An arginine near the start of a helix sits at the heart of this site on MqsR, an mRNA interferase toxin from Escherichia coli. A strand runs up to it, and leucines and acidic side chains lie beyond. Here we follow an antibody Fv as a script makes substitutions against that surface. Every structure and outcome is a model's prediction, and none is a lab measurement.

Target: MEKRTPHTRLSQVKKLVNAGQVRTTRSALLNADELGLDFDGMCNVIIGLSESDFYKSMTTYSDHTIWQDVYRPRLVTGQVYLKITVIHDVLIVSFKEK

Starting Fv: VH: EVQLVQSGAEVKKPGESLKISCKGSGYDFTDYVDGWVRQMPGKGLEWMGMIFPGENETRYSPSFQGQVTISADKSITTAYLQWSSLKASDTAMYYCAREPVFVEDGEIEPWGQGTLVTVSS VL: DIVMTQTPLSSPVTLGQPASISCRSSQSLYNYGNIYLLSWLQQRPGQPPRLLIYKSSNRASGVPDRFSGSGAGTDFTLKISRVEAEDVGVYYCMQTVSVPYTFGGGTKVEIK

Antibody residues are marked HC (heavy chain) or LC (light chain), and unmarked residues belong to MqsR. Numbering runs sequentially along each chain.

At the start, that arginine, Arg26, forms a salt bridge with HC Glu99, while HC Val101 and HC Val103 make backbone-to-backbone hydrogen bonds with Arg26 and Thr24. Each variant is built on, and compared with, the baseline: the best design so far.

The first variant is HC Glu104→Tyr/LC Val97→Met. The CDR-H3 glutamate forms a salt bridge with Arg23, and the CDR-L3 valine grazes Leu30 and Asp33. Predicted affinity holds about level, so the baseline stays. The tyrosine gives up the bridge and only brushes Phe39, and the methionine remains peripheral. That bridge may be dispensable.

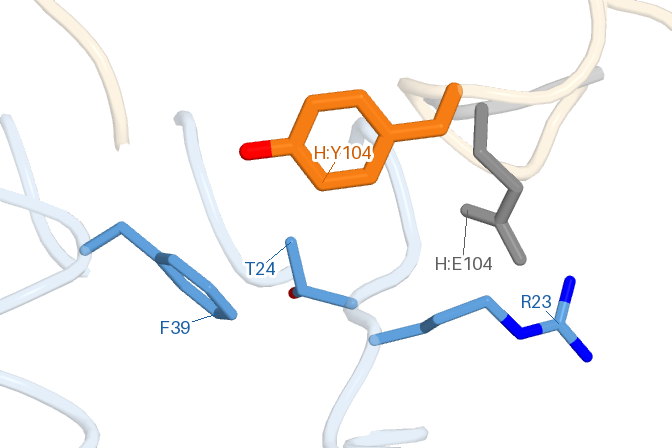
HC Glu104→Tyr near Arg23, Thr24 and Phe39, with the old side chain gray, the new one orange and target residues blue. Dashes in these pictures mark polar contacts in a single prediction; the text follows the consensus of the predictions, so the two can differ.

Next comes HC Phe52→Tyr/LC Asn31→Val. The phenylalanine, in CDR-H2, rests against Arg26 and Ser27; the asparagine, in CDR-L1, hardly reaches Leu29, Phe39 and Asp40. The pair ranks higher and becomes the baseline. The tyrosine keeps only Ser27, while the valine settles against Leu29. A nonpolar partner for that leucine plausibly helps, though this variant cannot separate the substitutions.

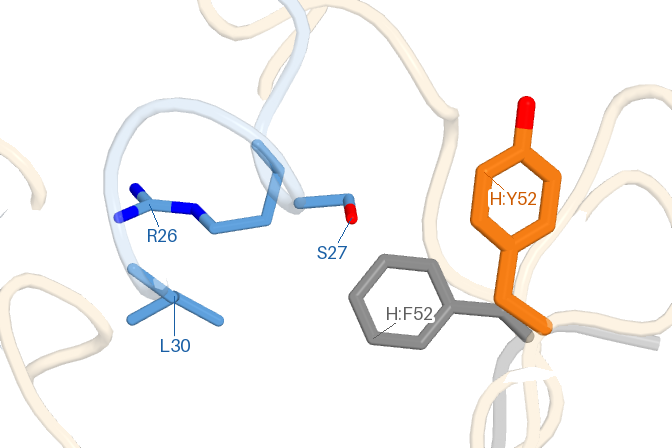
HC Phe52→Tyr beside Arg26, Ser27 and Leu30.

HC Glu55→Leu/HC Val103→Gln replaces a CDR-H2 glutamate that pairs with Lys83 and hydrogen-bonds to Ser94, along with the CDR-H3 valine lying against Thr24 and Arg26. Predicted affinity falls sharply, and both are discarded. The model cannot place this antibody reliably, so there are no new contacts to interpret. Lost charge pairing or disturbed packing along the strand could be responsible.

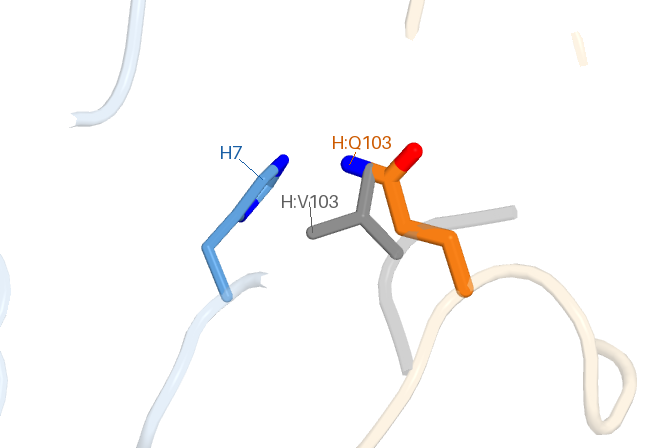
HC Val103→Gln with His7, the old binder laid onto the new pose.

HC Val101→Leu enlarges a residue that touches Thr25 and bonds to the Arg26 backbone. It ranks about the same and is not kept. Leucine preserves both interactions, suggesting that the backbone matters more here than the exact side chain.

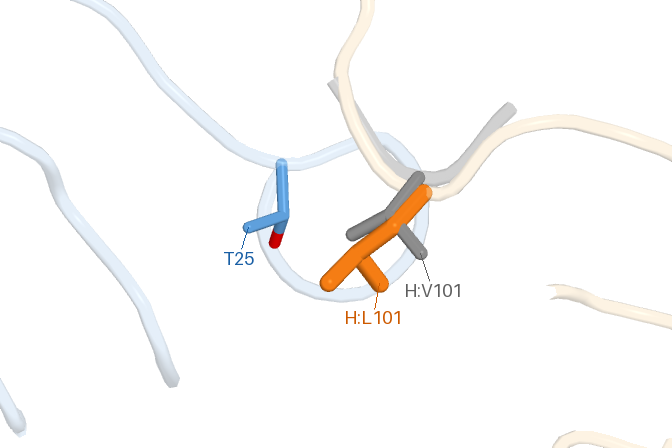
HC Val101→Leu next to Thr25.

In CDR-L1, LC Tyr32→Ser removes a ring that lies against Thr24 and Phe39 and hydrogen-bonds to the Thr24 backbone. This is expected to reduce affinity, so tyrosine stays. Serine still meets Phe39 but loses Thr24, and neighboring LC Val31 shifts from Leu29 to Phe39. Serine is probably too small to fill this space.

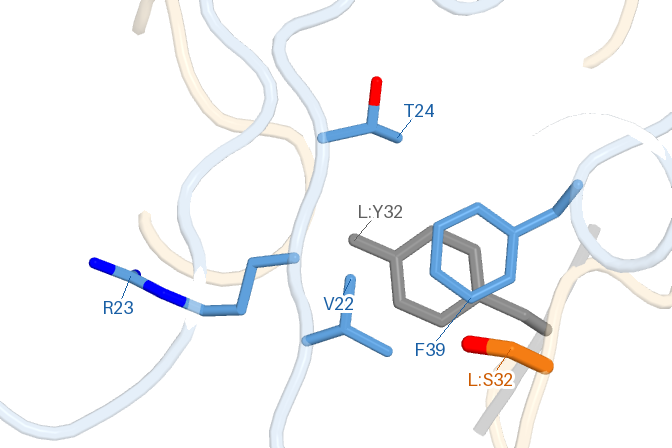
LC Tyr32→Ser among Val22, Arg23, Thr24 and Phe39.

HC Phe102→Ile alters a CDR-H3 residue touching Thr24, Thr25 and Leu91. Predicted affinity rises, and isoleucine joins the baseline. It retains only the Leu91 contact, so the contacts alone don't explain the gain. A compact, branched hydrophobe may simply fit more comfortably than a ring.

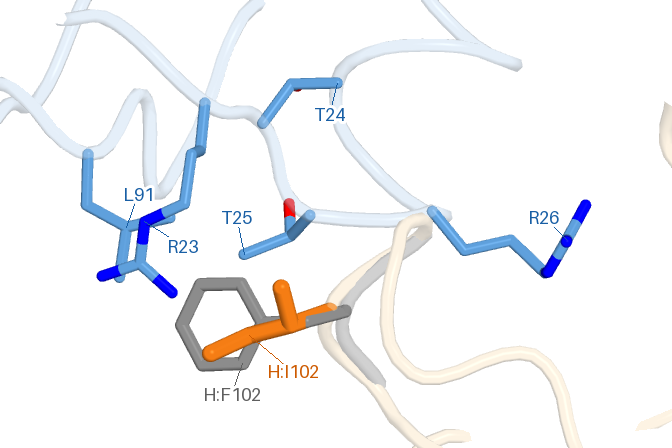
HC Phe102→Ile with Arg23, Thr24, Thr25, Arg26 and Leu91.

In HC Val101→His/LC Tyr32→Val, the outgoing valine meets Thr25 and the Arg26 backbone, and the tyrosine meets Thr24 and Phe39. Expected affinity is little changed, and neither is adopted. Histidine keeps the backbone bond, leans on Arg26 and hydrogen-bonds to Ser27, while the new valine holds only Phe39. Gains and losses may cancel.

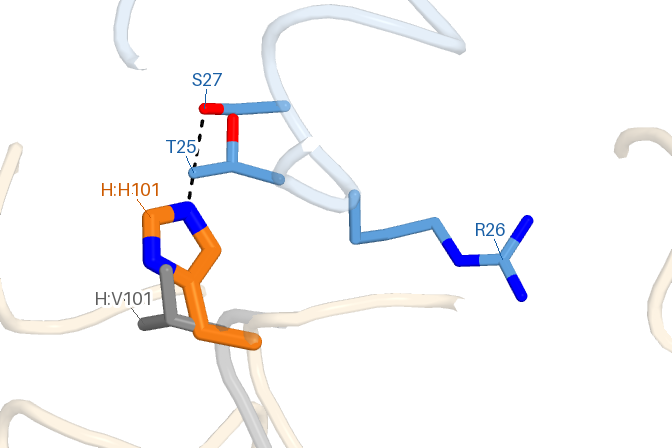
HC Val101→His alongside Thr25, Arg26 and Ser27.

HC Tyr52→Phe takes the hydroxyl off a ring resting on Ser27, restoring the starting residue. The variant ranks higher and is carried forward. The ring regains Arg26, perhaps because it sits closer without a polar tip to accommodate. In hindsight, LC Val31 probably drove the earlier paired gain.

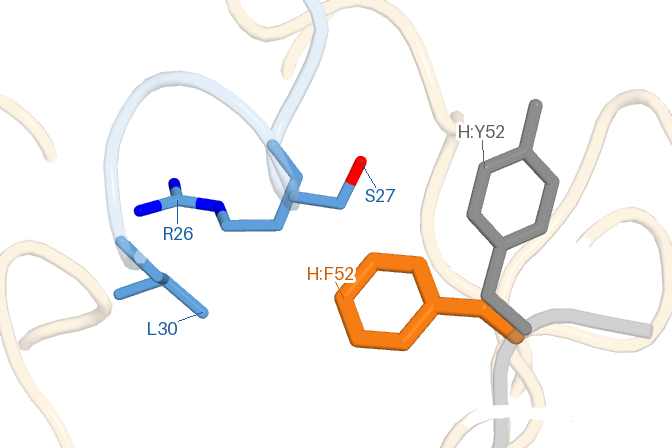
HC Tyr52→Phe near Arg26, Ser27 and Leu30.

HC Ile102→Phe also restores a starting residue, replacing the isoleucine against Leu91. Predicted affinity falls, so isoleucine remains. The ring reaches Thr25 as well as Leu91, but HC Val101 loses Thr25 and HC Glu104 loses Arg23. Isoleucine has now outranked phenylalanine in two backgrounds, possibly because the ring crowds its loop.

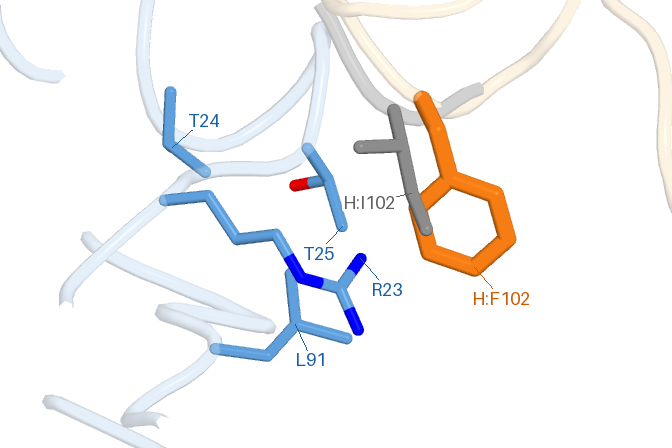
HC Ile102→Phe with Arg23, Thr24, Thr25 and Leu91.

HC Glu57→Gln/HC Arg59→Leu removes charges from CDR-H2. The glutamate pairs with Lys96, and the arginine pairs with Glu34 and hydrogen-bonds to Asn31. The ranking scarcely moves, leaving the baseline in place. Glutamine takes over bonding to Asn31 and leucine lies against Leu30, which may offset the lost salt bridges.

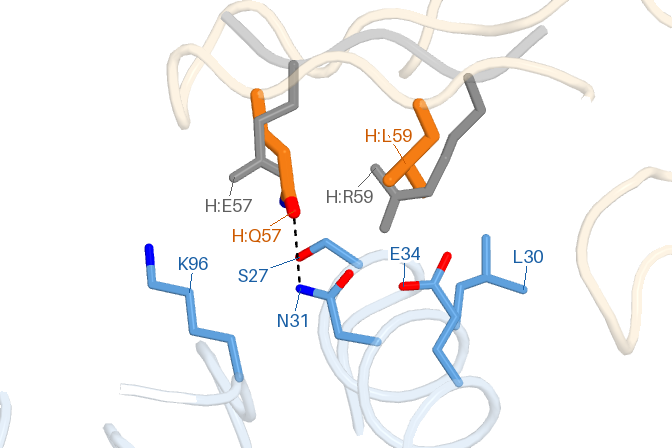
HC Glu57→Gln/HC Arg59→Leu with Ser27, Leu30, Asn31, Glu34 and Lys96.

HC Glu104→Ala/LC Tyr32→His changes residues now resting against Arg23 and Phe39, respectively. The pair is expected to enhance affinity slightly, and both are kept. Alanine makes no lasting contact, but HC Asp105 picks up a salt bridge with Arg23. Histidine touches Val22 and Phe39 and hydrogen-bonds to Asp40. A polar ring may suit this mixed surface, though its contribution is not isolated.

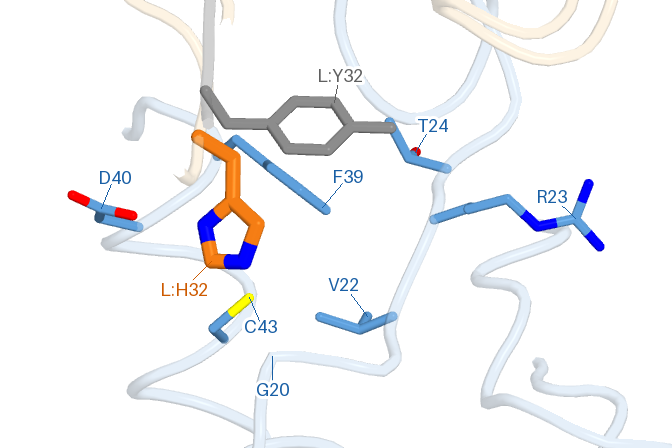
LC Tyr32→His with nearby residues including Val22, Phe39 and Asp40.

With HC Val101→Leu/HC Ile102→Asp, the valine bonded to the Arg26 backbone and the isoleucine against Arg23 and Leu91 both change. This variant ranks far lower and is dropped. Leucine keeps the backbone bond. Aspartate forms a salt bridge with Arg23 but leaves Leu91, and HC Asp105 loses its own bridge. Since leucine alone was neutral earlier, aspartate is the likelier cause: it sacrifices nonpolar packing merely to relocate a charge pair.

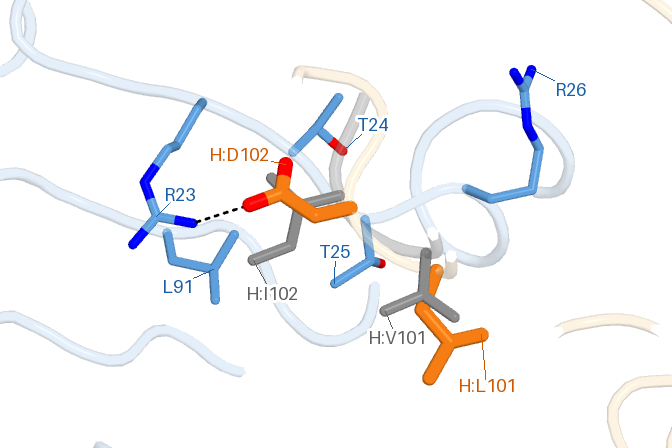
HC Val101→Leu/HC Ile102→Asp beside Arg23 through Arg26 and Leu91.

HC Val101→Gln/HC Ile102→Asn puts neutral amides at the same positions, facing Arg26, Arg23 and Leu91. Predicted affinity falls, and the baseline stands. The backbone bond survives, and asparagine touches Leu91 but not Arg23. This fits a preference for a hydrophobe at HC 102, although glutamine may share the blame.

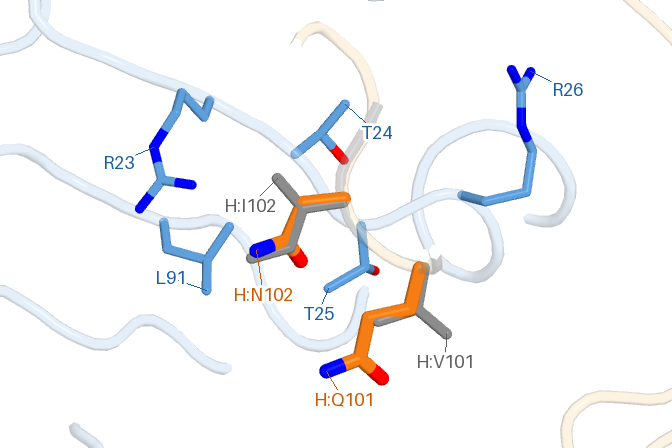
HC Val101→Gln/HC Ile102→Asn beside Arg23 through Arg26 and Leu91.

LC Val31→Phe/LC Ser98→Lys replaces a valine now touching Phe39 and a CDR-L3 serine that skims Leu30 and Asp33. Predicted affinity rises, and both enter the baseline. Phenylalanine spreads across Thr24, Leu29 and Phe39, lysine forms a salt bridge with Asp33, and LC Tyr101 comes to rest against Arg26. Broader packing and complementary charge could each contribute.

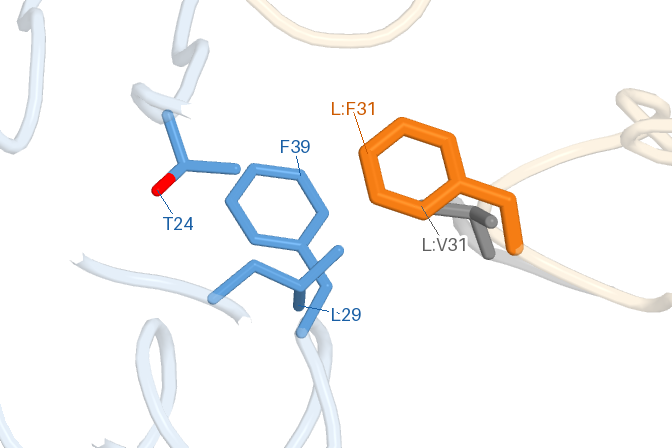
LC Val31→Phe with Thr24, Leu29 and Phe39.

That variant is the overall best, ranking far higher than the start, with a confidently predicted interface. It carries HC Phe102→Ile/HC Glu104→Ala/LC Asn31→Phe/LC Tyr32→His/LC Ser98→Lys.

Final Fv: VH: EVQLVQSGAEVKKPGESLKISCKGSGYDFTDYVDGWVRQMPGKGLEWMGMIFPGENETRYSPSFQGQVTISADKSITTAYLQWSSLKASDTAMYYCAREPVIVADGEIEPWGQGTLVTVSS VL: DIVMTQTPLSSPVTLGQPASISCRSSQSLYFHGNIYLLSWLQQRPGQPPRLLIYKSSNRASGVPDRFSGSGAGTDFTLKISRVEAEDVGVYYCMQTVKVPYTFGGGTKVEIK

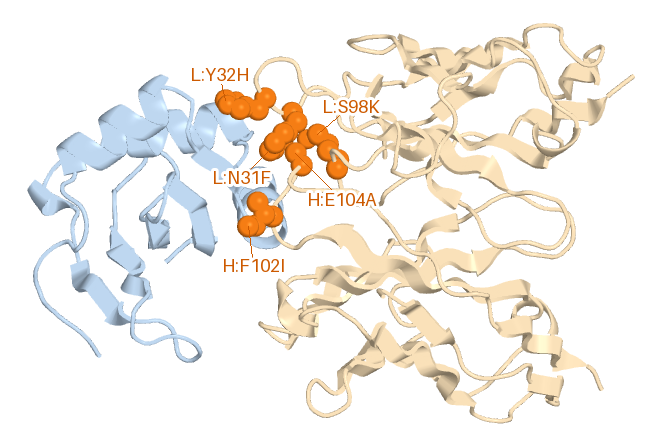
The final complex, with MqsR pale blue, the Fv pale orange and side chains that differ from the start as orange spheres.

Against MqsR, the predictions favor a CDR-H3 whose backbone pairs with Thr24 and Arg26, with acidic partners for the arginines: HC Glu99 for Arg26 and HC Asp105 for Arg23, though neither was varied. The clearest side-chain preferences are isoleucine at HC 102, against Leu91, and phenylalanine over tyrosine at HC 52, against the helix. Paired substitutions also support a large hydrophobe at LC 31 for Leu29 and Phe39, a polar ring at LC 32 near Asp40, and a positive charge at LC 98 facing Asp33.

HC 57, 59, 101 and 104 appear more forgiving. The predictions argue against a bulky ring or a polar side chain at HC 102, especially an acidic one, against serine at LC 32, and against combining leucine at HC 55 with glutamine at HC 103.